# Designing a minibinder against a BFD-like [2Fe-2S]-binding domain

The target was a BFD-like [2Fe-2S]-binding domain-containing protein from the Terrabacteria group.

Target sequence: MENCCCSSSCCGAALVCPVCNNLGQSVPFETVKSMVRGNTPAEGEFGVCLTADCDVVYFSSNAIFHQADVAVPIAWKKGASPKYVCYCNRVTEEEIVRAVVENKAKTVGDVAKATGAMKNGKCLINNPKGTCCHKDIENVIQQALESK

Starting binder sequence: GLIKIIKKIIRDILIYIFNQIIDRIVDRIFDQINRIVDRIFGKLKPKHHPPGSPGGRRVEEEEQRVKNELDNLKTMIIGELQMLVQKIIYAILN

The two are predicted to dock like this:
Amino acid sequence: MENCCCSSSCCGAALVCPVCNNLGQSVPFETVKSMVRGNTPAEGEFGVCLTADCDVVYFSSNAIFHQADVAVPIAWKKGASPKYVCYCNRVTEEEIVRAVVENKAKTVGDVAKATGAMKNGKCLINNPKGTCCHKDIENVIQQALESK
Amino acid sequence: GLIKIIKKIIRDILIYIFNQIIDRIVDRIFDQINRIVDRIFGKLKPKHHPPGSPGGRRVEEEEQRVKNELDNLKTMIIGELQMLVQKIIYAILN
């Protein structure tokens, strides 16, 4: 039976990474279930660790999953390759930067046309954060425009 | 078992269909919004500023800025609605 609380609003102090002690972000159980190799994790309230130098990806009160436990490279972790921004369509940071620099892309829609980003996405189960990637694409566009 | 596989298939089909519906509806809404923007800026250009003048260039720049912001808003709305629908489908067909 699904919890009627939104996981992002119900997690309190459970969002602190148990290894690096930085505040993480709430992540849906369906996302963690889809990402973790091997045994299905026990249902619970999960956080995702956003710290680049920390090997933890997912954590709960009774579980920790590291980069090696996860089926995809985690783009914000140090040394990760490739650096996917849109995981559903395997669009990398480099491809978005190229669209901005070489193809004059200025908007998320321009990038979607040039790269295939955001087309028919299933971000709940394909994005390691369990969120829509539009903001991540927007951030990469802005960074690329500022570096010109 | 078999029921688990059938649930997965139904989930995948529903997500695909709703993604297409959301894309189509939001595209149509933003096409109408863009037509309104075209009318507004069309009235500004010929009446107030000759094409190519400094005032005309500022109107053209503002129009492009508005259209860029509308495009980002459109993709945000599509993405967030599709995400919401995915959460609902997974809650129903767990």

All structures and binding outcomes here came from computational predictions of the complex, not from measurements.

## Along the binder's two helices

The first step combined D71E and G79A in the binder's second helix. D71 had hydrogen-bonded to the target's T107 and the backbone of G109, while G79 had only grazed the target's M118 and C132. Predicted binding was sharply reduced. A79 rested against C132, but E71 lost the hydrogen bonds and hardly reached G109. Glutamate's extra length may have misplaced its carboxylate, though the new methyl group at 79 could also have been responsible.

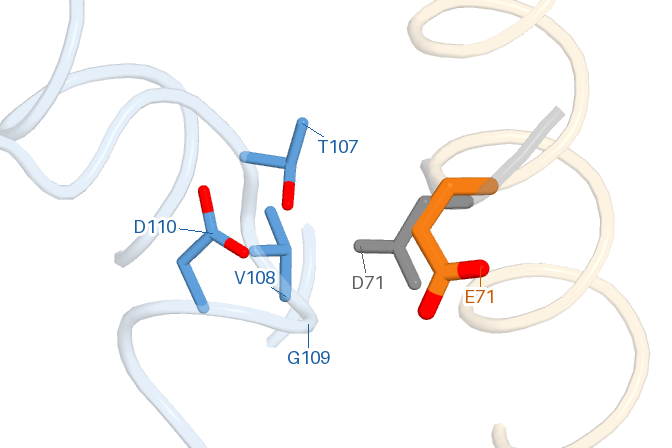
D71E near T107, V108, G109 and D110, with the old side chain in gray, the new one in orange and target residues in blue. Dashes in these pictures mark polar contacts in a single prediction; the text goes by what most predictions agree on, which may be fewer bonds.

Next, again from the starting design, came I5M, at a first-helix position with no lasting target contact. Predicted binding was essentially unchanged. Methionine did not engage the target either, and the swap was dropped.

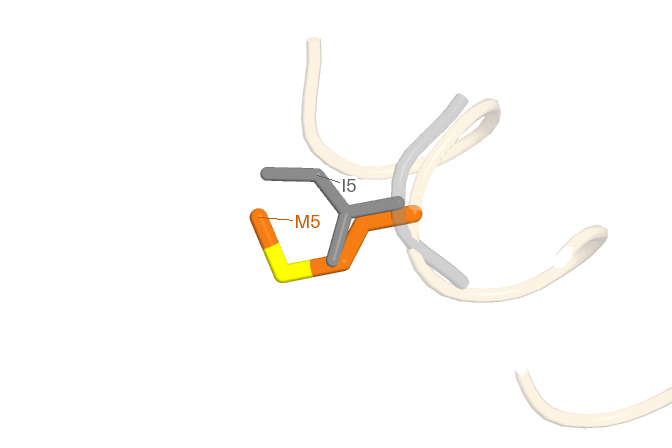
I5M, with no target residue close enough to draw.

T75V and Y90I were tried together. The binder's T75 had leaned on the target's V108, and Y90 on E30, L124 and I125. The pair reduced predicted binding. V75 added a contact with M118, but the smaller I90 no longer reached I125, and the binder's Q86 lost its packing against L124. Thinner coverage of that hydrophobic patch is a plausible cause, although neither substitution was tested alone.

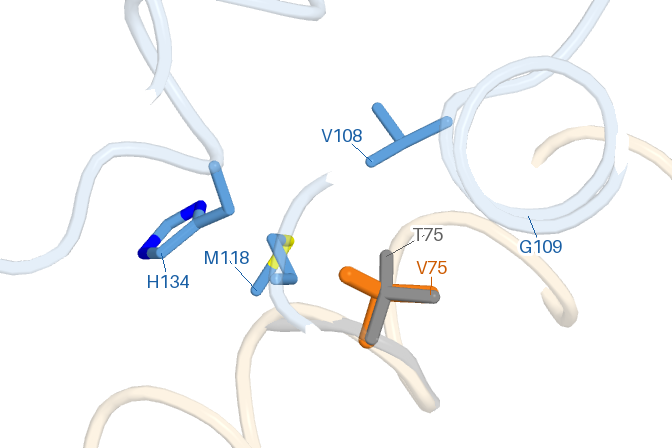
T75V beside the target's V108, G109, M118 and H134.

P46A replaced a proline in the binder's loop that made no regular contact with the target. Predicted binding stayed about the same. Alanine was just as uninvolved, and the starting sequence remained the best design so far.

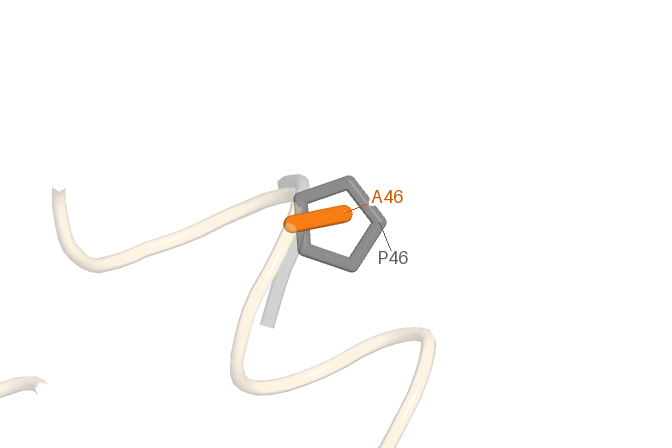
P46A, with no target residue in range.

## The second helix, from T107 to L124 on the target

E69R and Q82R put arginines at second-helix positions that had not engaged the target. Predicted binding improved, and both were carried forward. R69 still touched nothing on the target, whereas R82 hydrogen-bonded to the backbone of M118. The binder's M83 also traded a contact with G130 for one with C132. Arginine's long reach suits an exposed backbone carbonyl, but the pair also made the binder more positive, and the gain could not be assigned to either substitution.

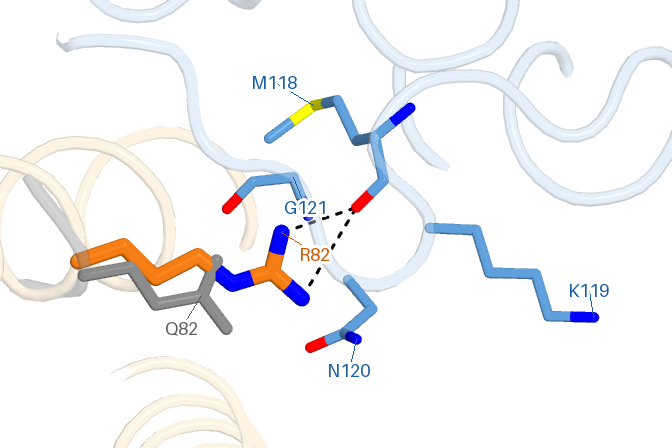
Q82R alongside the target's M118, K119, N120 and G121.

The following step paired R82A with K87F. R82 had supplied the bond to M118, and K87 had lain against the target's L124. There was no real change in predicted binding, and the pair was not kept. A82 lost touch with the target, while F87 held on to L124 and also reached P28. Either the ring's extra packing offset the missing bond, or that bond had mattered little.

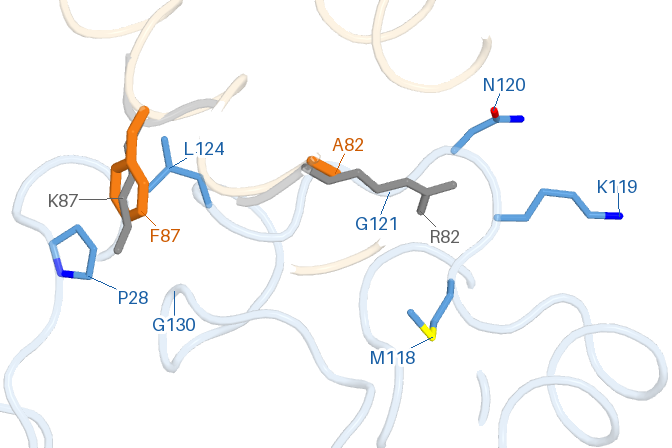
K87F and R82A with the target's P28, M118 to G121, L124 and G130.

D71L removed the aspartate that bonded to the target's T107 and G109. Predicted binding was reduced. Leucine sat against G109 but could not form hydrogen bonds with its side chain, and the binder's T75 lost contact with V108. The site probably needs a short acceptor where the target's hydroxyl and backbone amide begin a helix, which would also fit the earlier glutamate result.

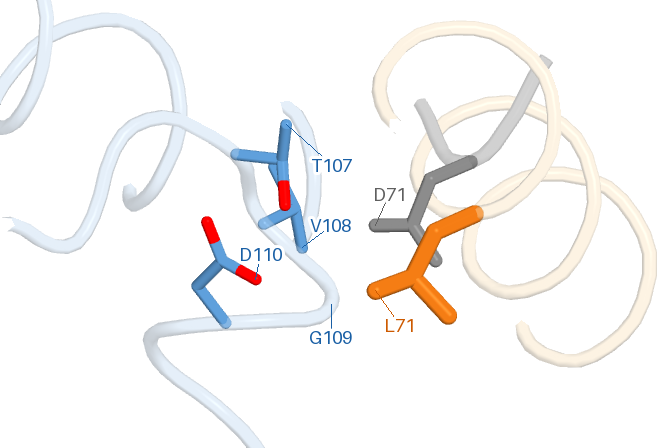
D71L next to the target's T107, V108, G109 and D110.

E80F replaced a binder glutamate that hydrogen-bonded to the target's H134. This step reduced predicted binding. The phenylalanine found no stable contact, so a polar interaction had apparently been given up with no packing in return.

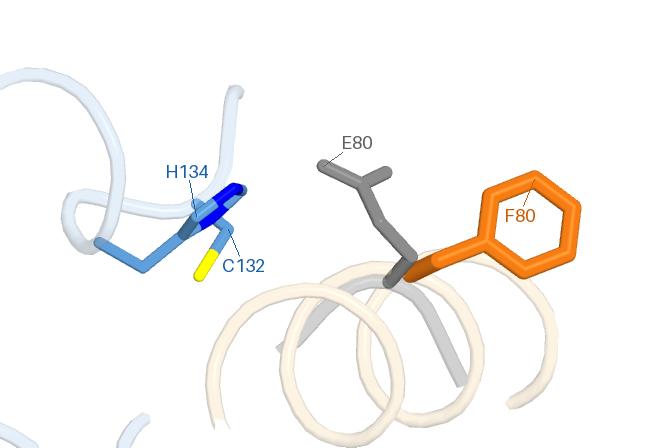
E80F near the target's C132 and H134.

## The target's loop from N120 to L124

Y16M changed a first-helix tyrosine that rested on the target's N120. Predicted binding held roughly level. Methionine did not maintain the contact, suggesting that the ring had contributed little, and Y16 stayed.

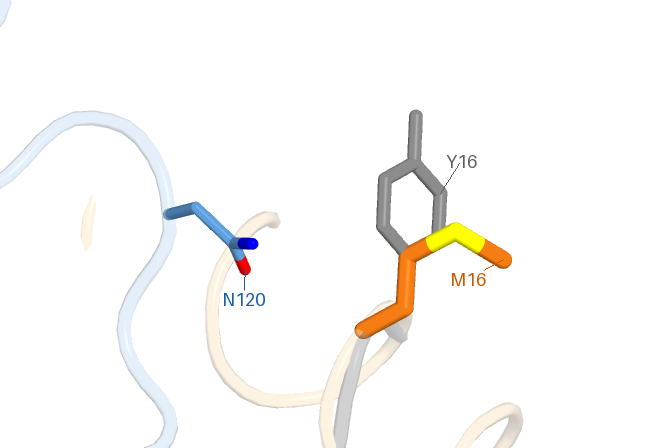
Y16M beside the target's N120.

Q86R altered a glutamine that hydrogen-bonded to the backbone of the target's G121, C123 and L124 and lay against K122 and L124. Predicted binding was greatly reduced. The binder could no longer be placed reliably on the target, so there were no new contacts to interpret. Glutamine's amide both donates and accepts hydrogen bonds, whereas arginine is a longer, charged donor that probably could not match this stretch of backbone.

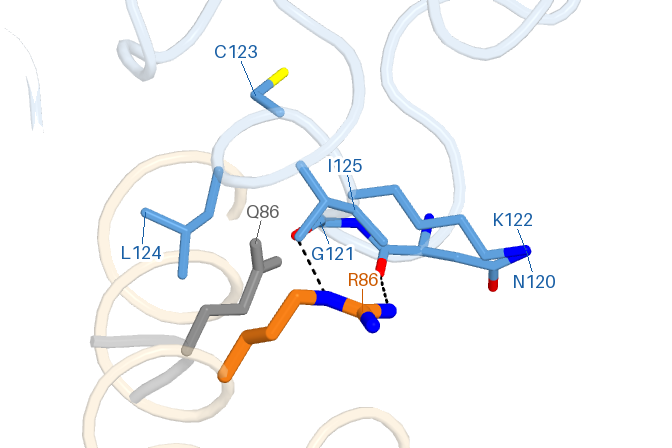
Q86R with the target's loop and helix residues N120 to I125.

## The surface around the target's V108

T75Y put a large aromatic residue where the binder's threonine had touched only V108. Predicted binding improved, making this the best design so far. Tyrosine spread across the target's V108, G109, A112 and M118, and its broad ring likely covered nonpolar surface that threonine had left open. The gain came even though the binder's K8 now sat near the similarly charged K122 of the target.

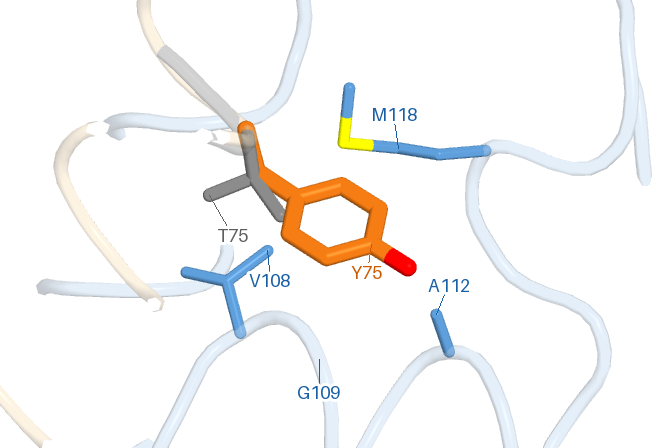
T75Y against the target's V108, G109, A112 and M118.

N72H and G79R came next. N72 had bonded to the backbone of the target's V108 and touched T107 and E138, while G79 had skimmed M118, C132 and H134. Together they reduced predicted binding severely. No dependable binding arrangement emerged. Histidine may have broken the backbone bond, or arginine may have crowded a spot with room only for glycine.

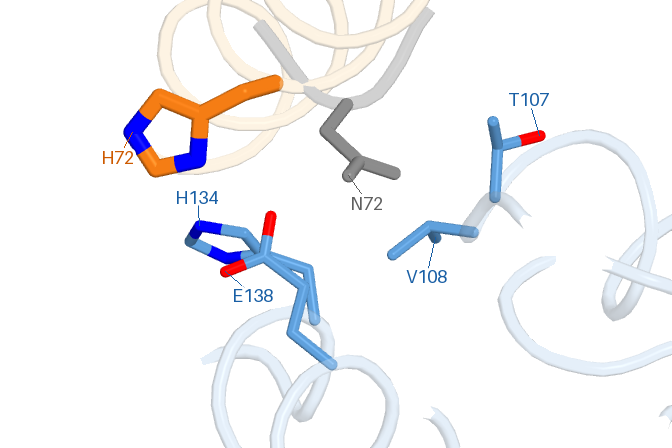
N72H among the target's T107, V108, H134 and E138.

Y75W was combined with N94Q. Y75 had covered the patch from V108 to M118, and N94, at the binder's tip, had just brushed the target's K33. Predicted binding was about the same, so neither was adopted. W75 retained V108, G109 and M118 but not A112, and Q94 made no lasting contact. A different large ring seemed able to serve much the same purpose.

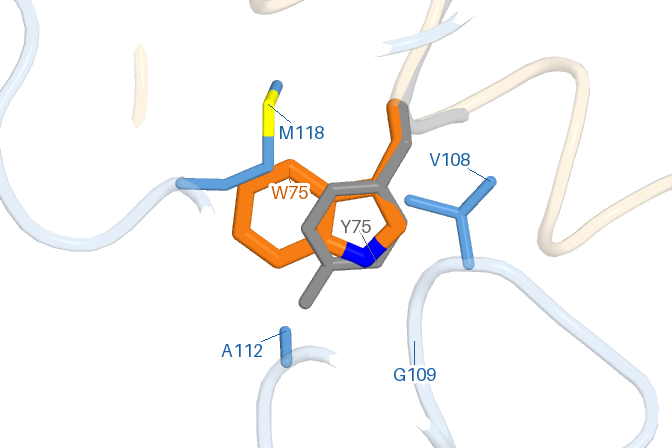
Y75W with the target's V108, G109, A112 and M118.

## The first helix and the face of the second

D27N neutralized a first-helix aspartate that had no regular partner on the target. It left predicted binding effectively unchanged. Asparagine found no partner either, and D27 was retained.

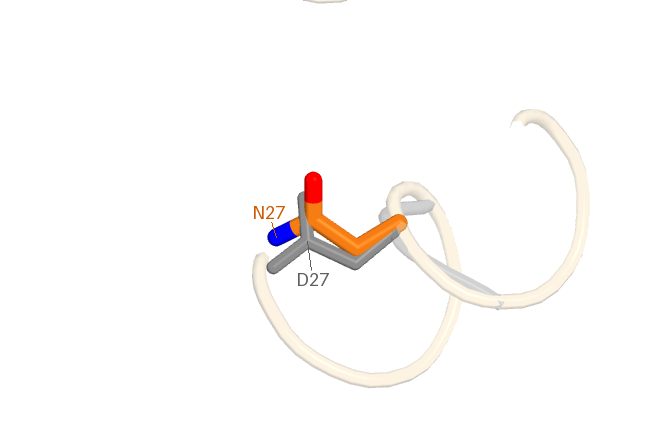
D27N, with no target residue near enough to show.

D71Q and Y75E changed both the aspartate bonded to the target's T107 and G109 and the tyrosine on the neighboring patch. Predicted binding was strongly reduced. Q71 touched T107 and G109 without hydrogen-bonding to them. E75 still reached V108, G109 and M118 but lost A112, and the binder's N72 lost E138. Both the missing bonds and a charge placed on nonpolar surface could have contributed.

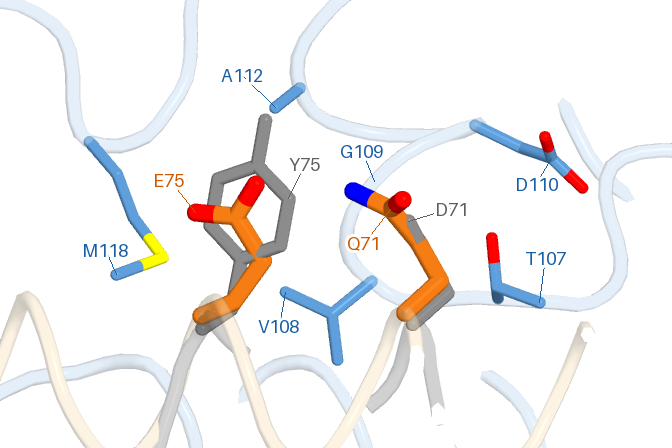
Y75E and D71Q near the target's T107 to D110, A112 and M118.

D12L and M76A replaced an aspartate that formed a salt bridge with the target's K122 and a methionine that lay against H134. Predicted binding showed little change, and the pair was set aside. L12 packed against K122, A76 still touched H134, and the binder's K8 was no longer close to K122. The salt bridge appeared dispensable here, perhaps because packing and reduced repulsion compensated.

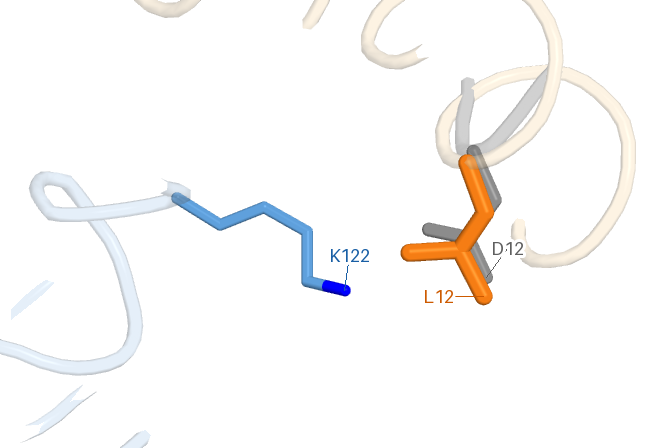
D12L beside the target's K122.

L84I swapped a second-helix leucine that had no sustained target contact for its isomer. Predicted binding was again about unchanged. Isoleucine also stayed clear of the target, and L84 was kept.

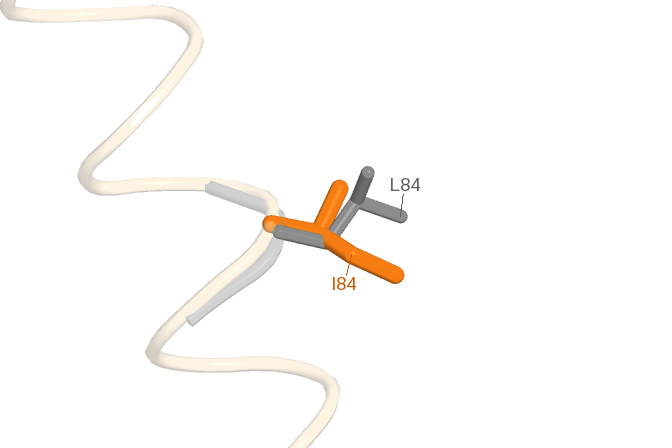
L84I, with no target residue close enough to appear.

## What this target wants from a binder

The best design overall carried E69R, T75Y and Q82R. Its predicted binding was improved over the starting design, and its interface was modelled with confidence.

Final binder sequence: GLIKIIKKIIRDILIYIFNQIIDRIVDRIFDQINRIVDRIFGKLKPKHHPPGSPGGRRVEEEEQRVKNRLDNLKYMIIGELRMLVQKIIYAILN

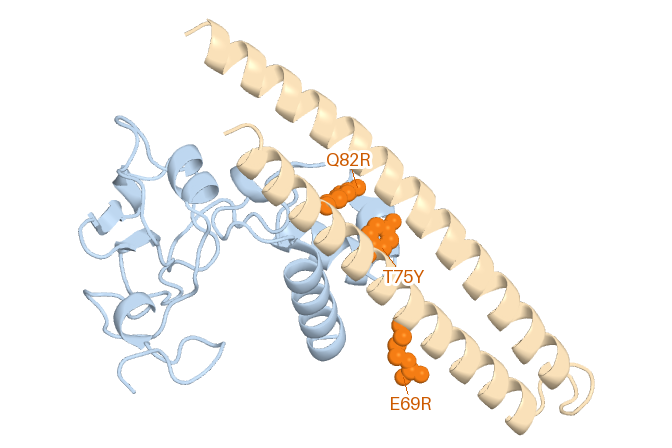
The final complex, with the target in pale blue, the binder in pale orange and side chains that differ from the start as orange spheres.

The predictions favor an interface carried by the binder's second helix, with closely fitted polar side chains. These are aspartate at 71 for the target's T107 and G109, glutamate at 80 for H134, and glutamine at 86 for the backbone of G121, C123 and L124. Between them, position 75 favors a large aromatic ring over the V108 and M118 patch.

With less certainty, because they were changed only in pairs, the predictions support asparagine at 72, glycine at 79 and tyrosine at 90. Arginines at 69 and 82 helped as a pair, although R82 did not appear essential. The first-helix contacts that were tested proved more forgiving, and single swaps away from the interface made little difference.

The main thing to avoid is replacing a fitted hydrogen-bonding residue with a longer or hydrophobic one. Adding bulk at 79 or a negative charge at 75 also looks risky. In these predictions, extra size paid off most clearly where it covered open target surface and left the polar contacts intact.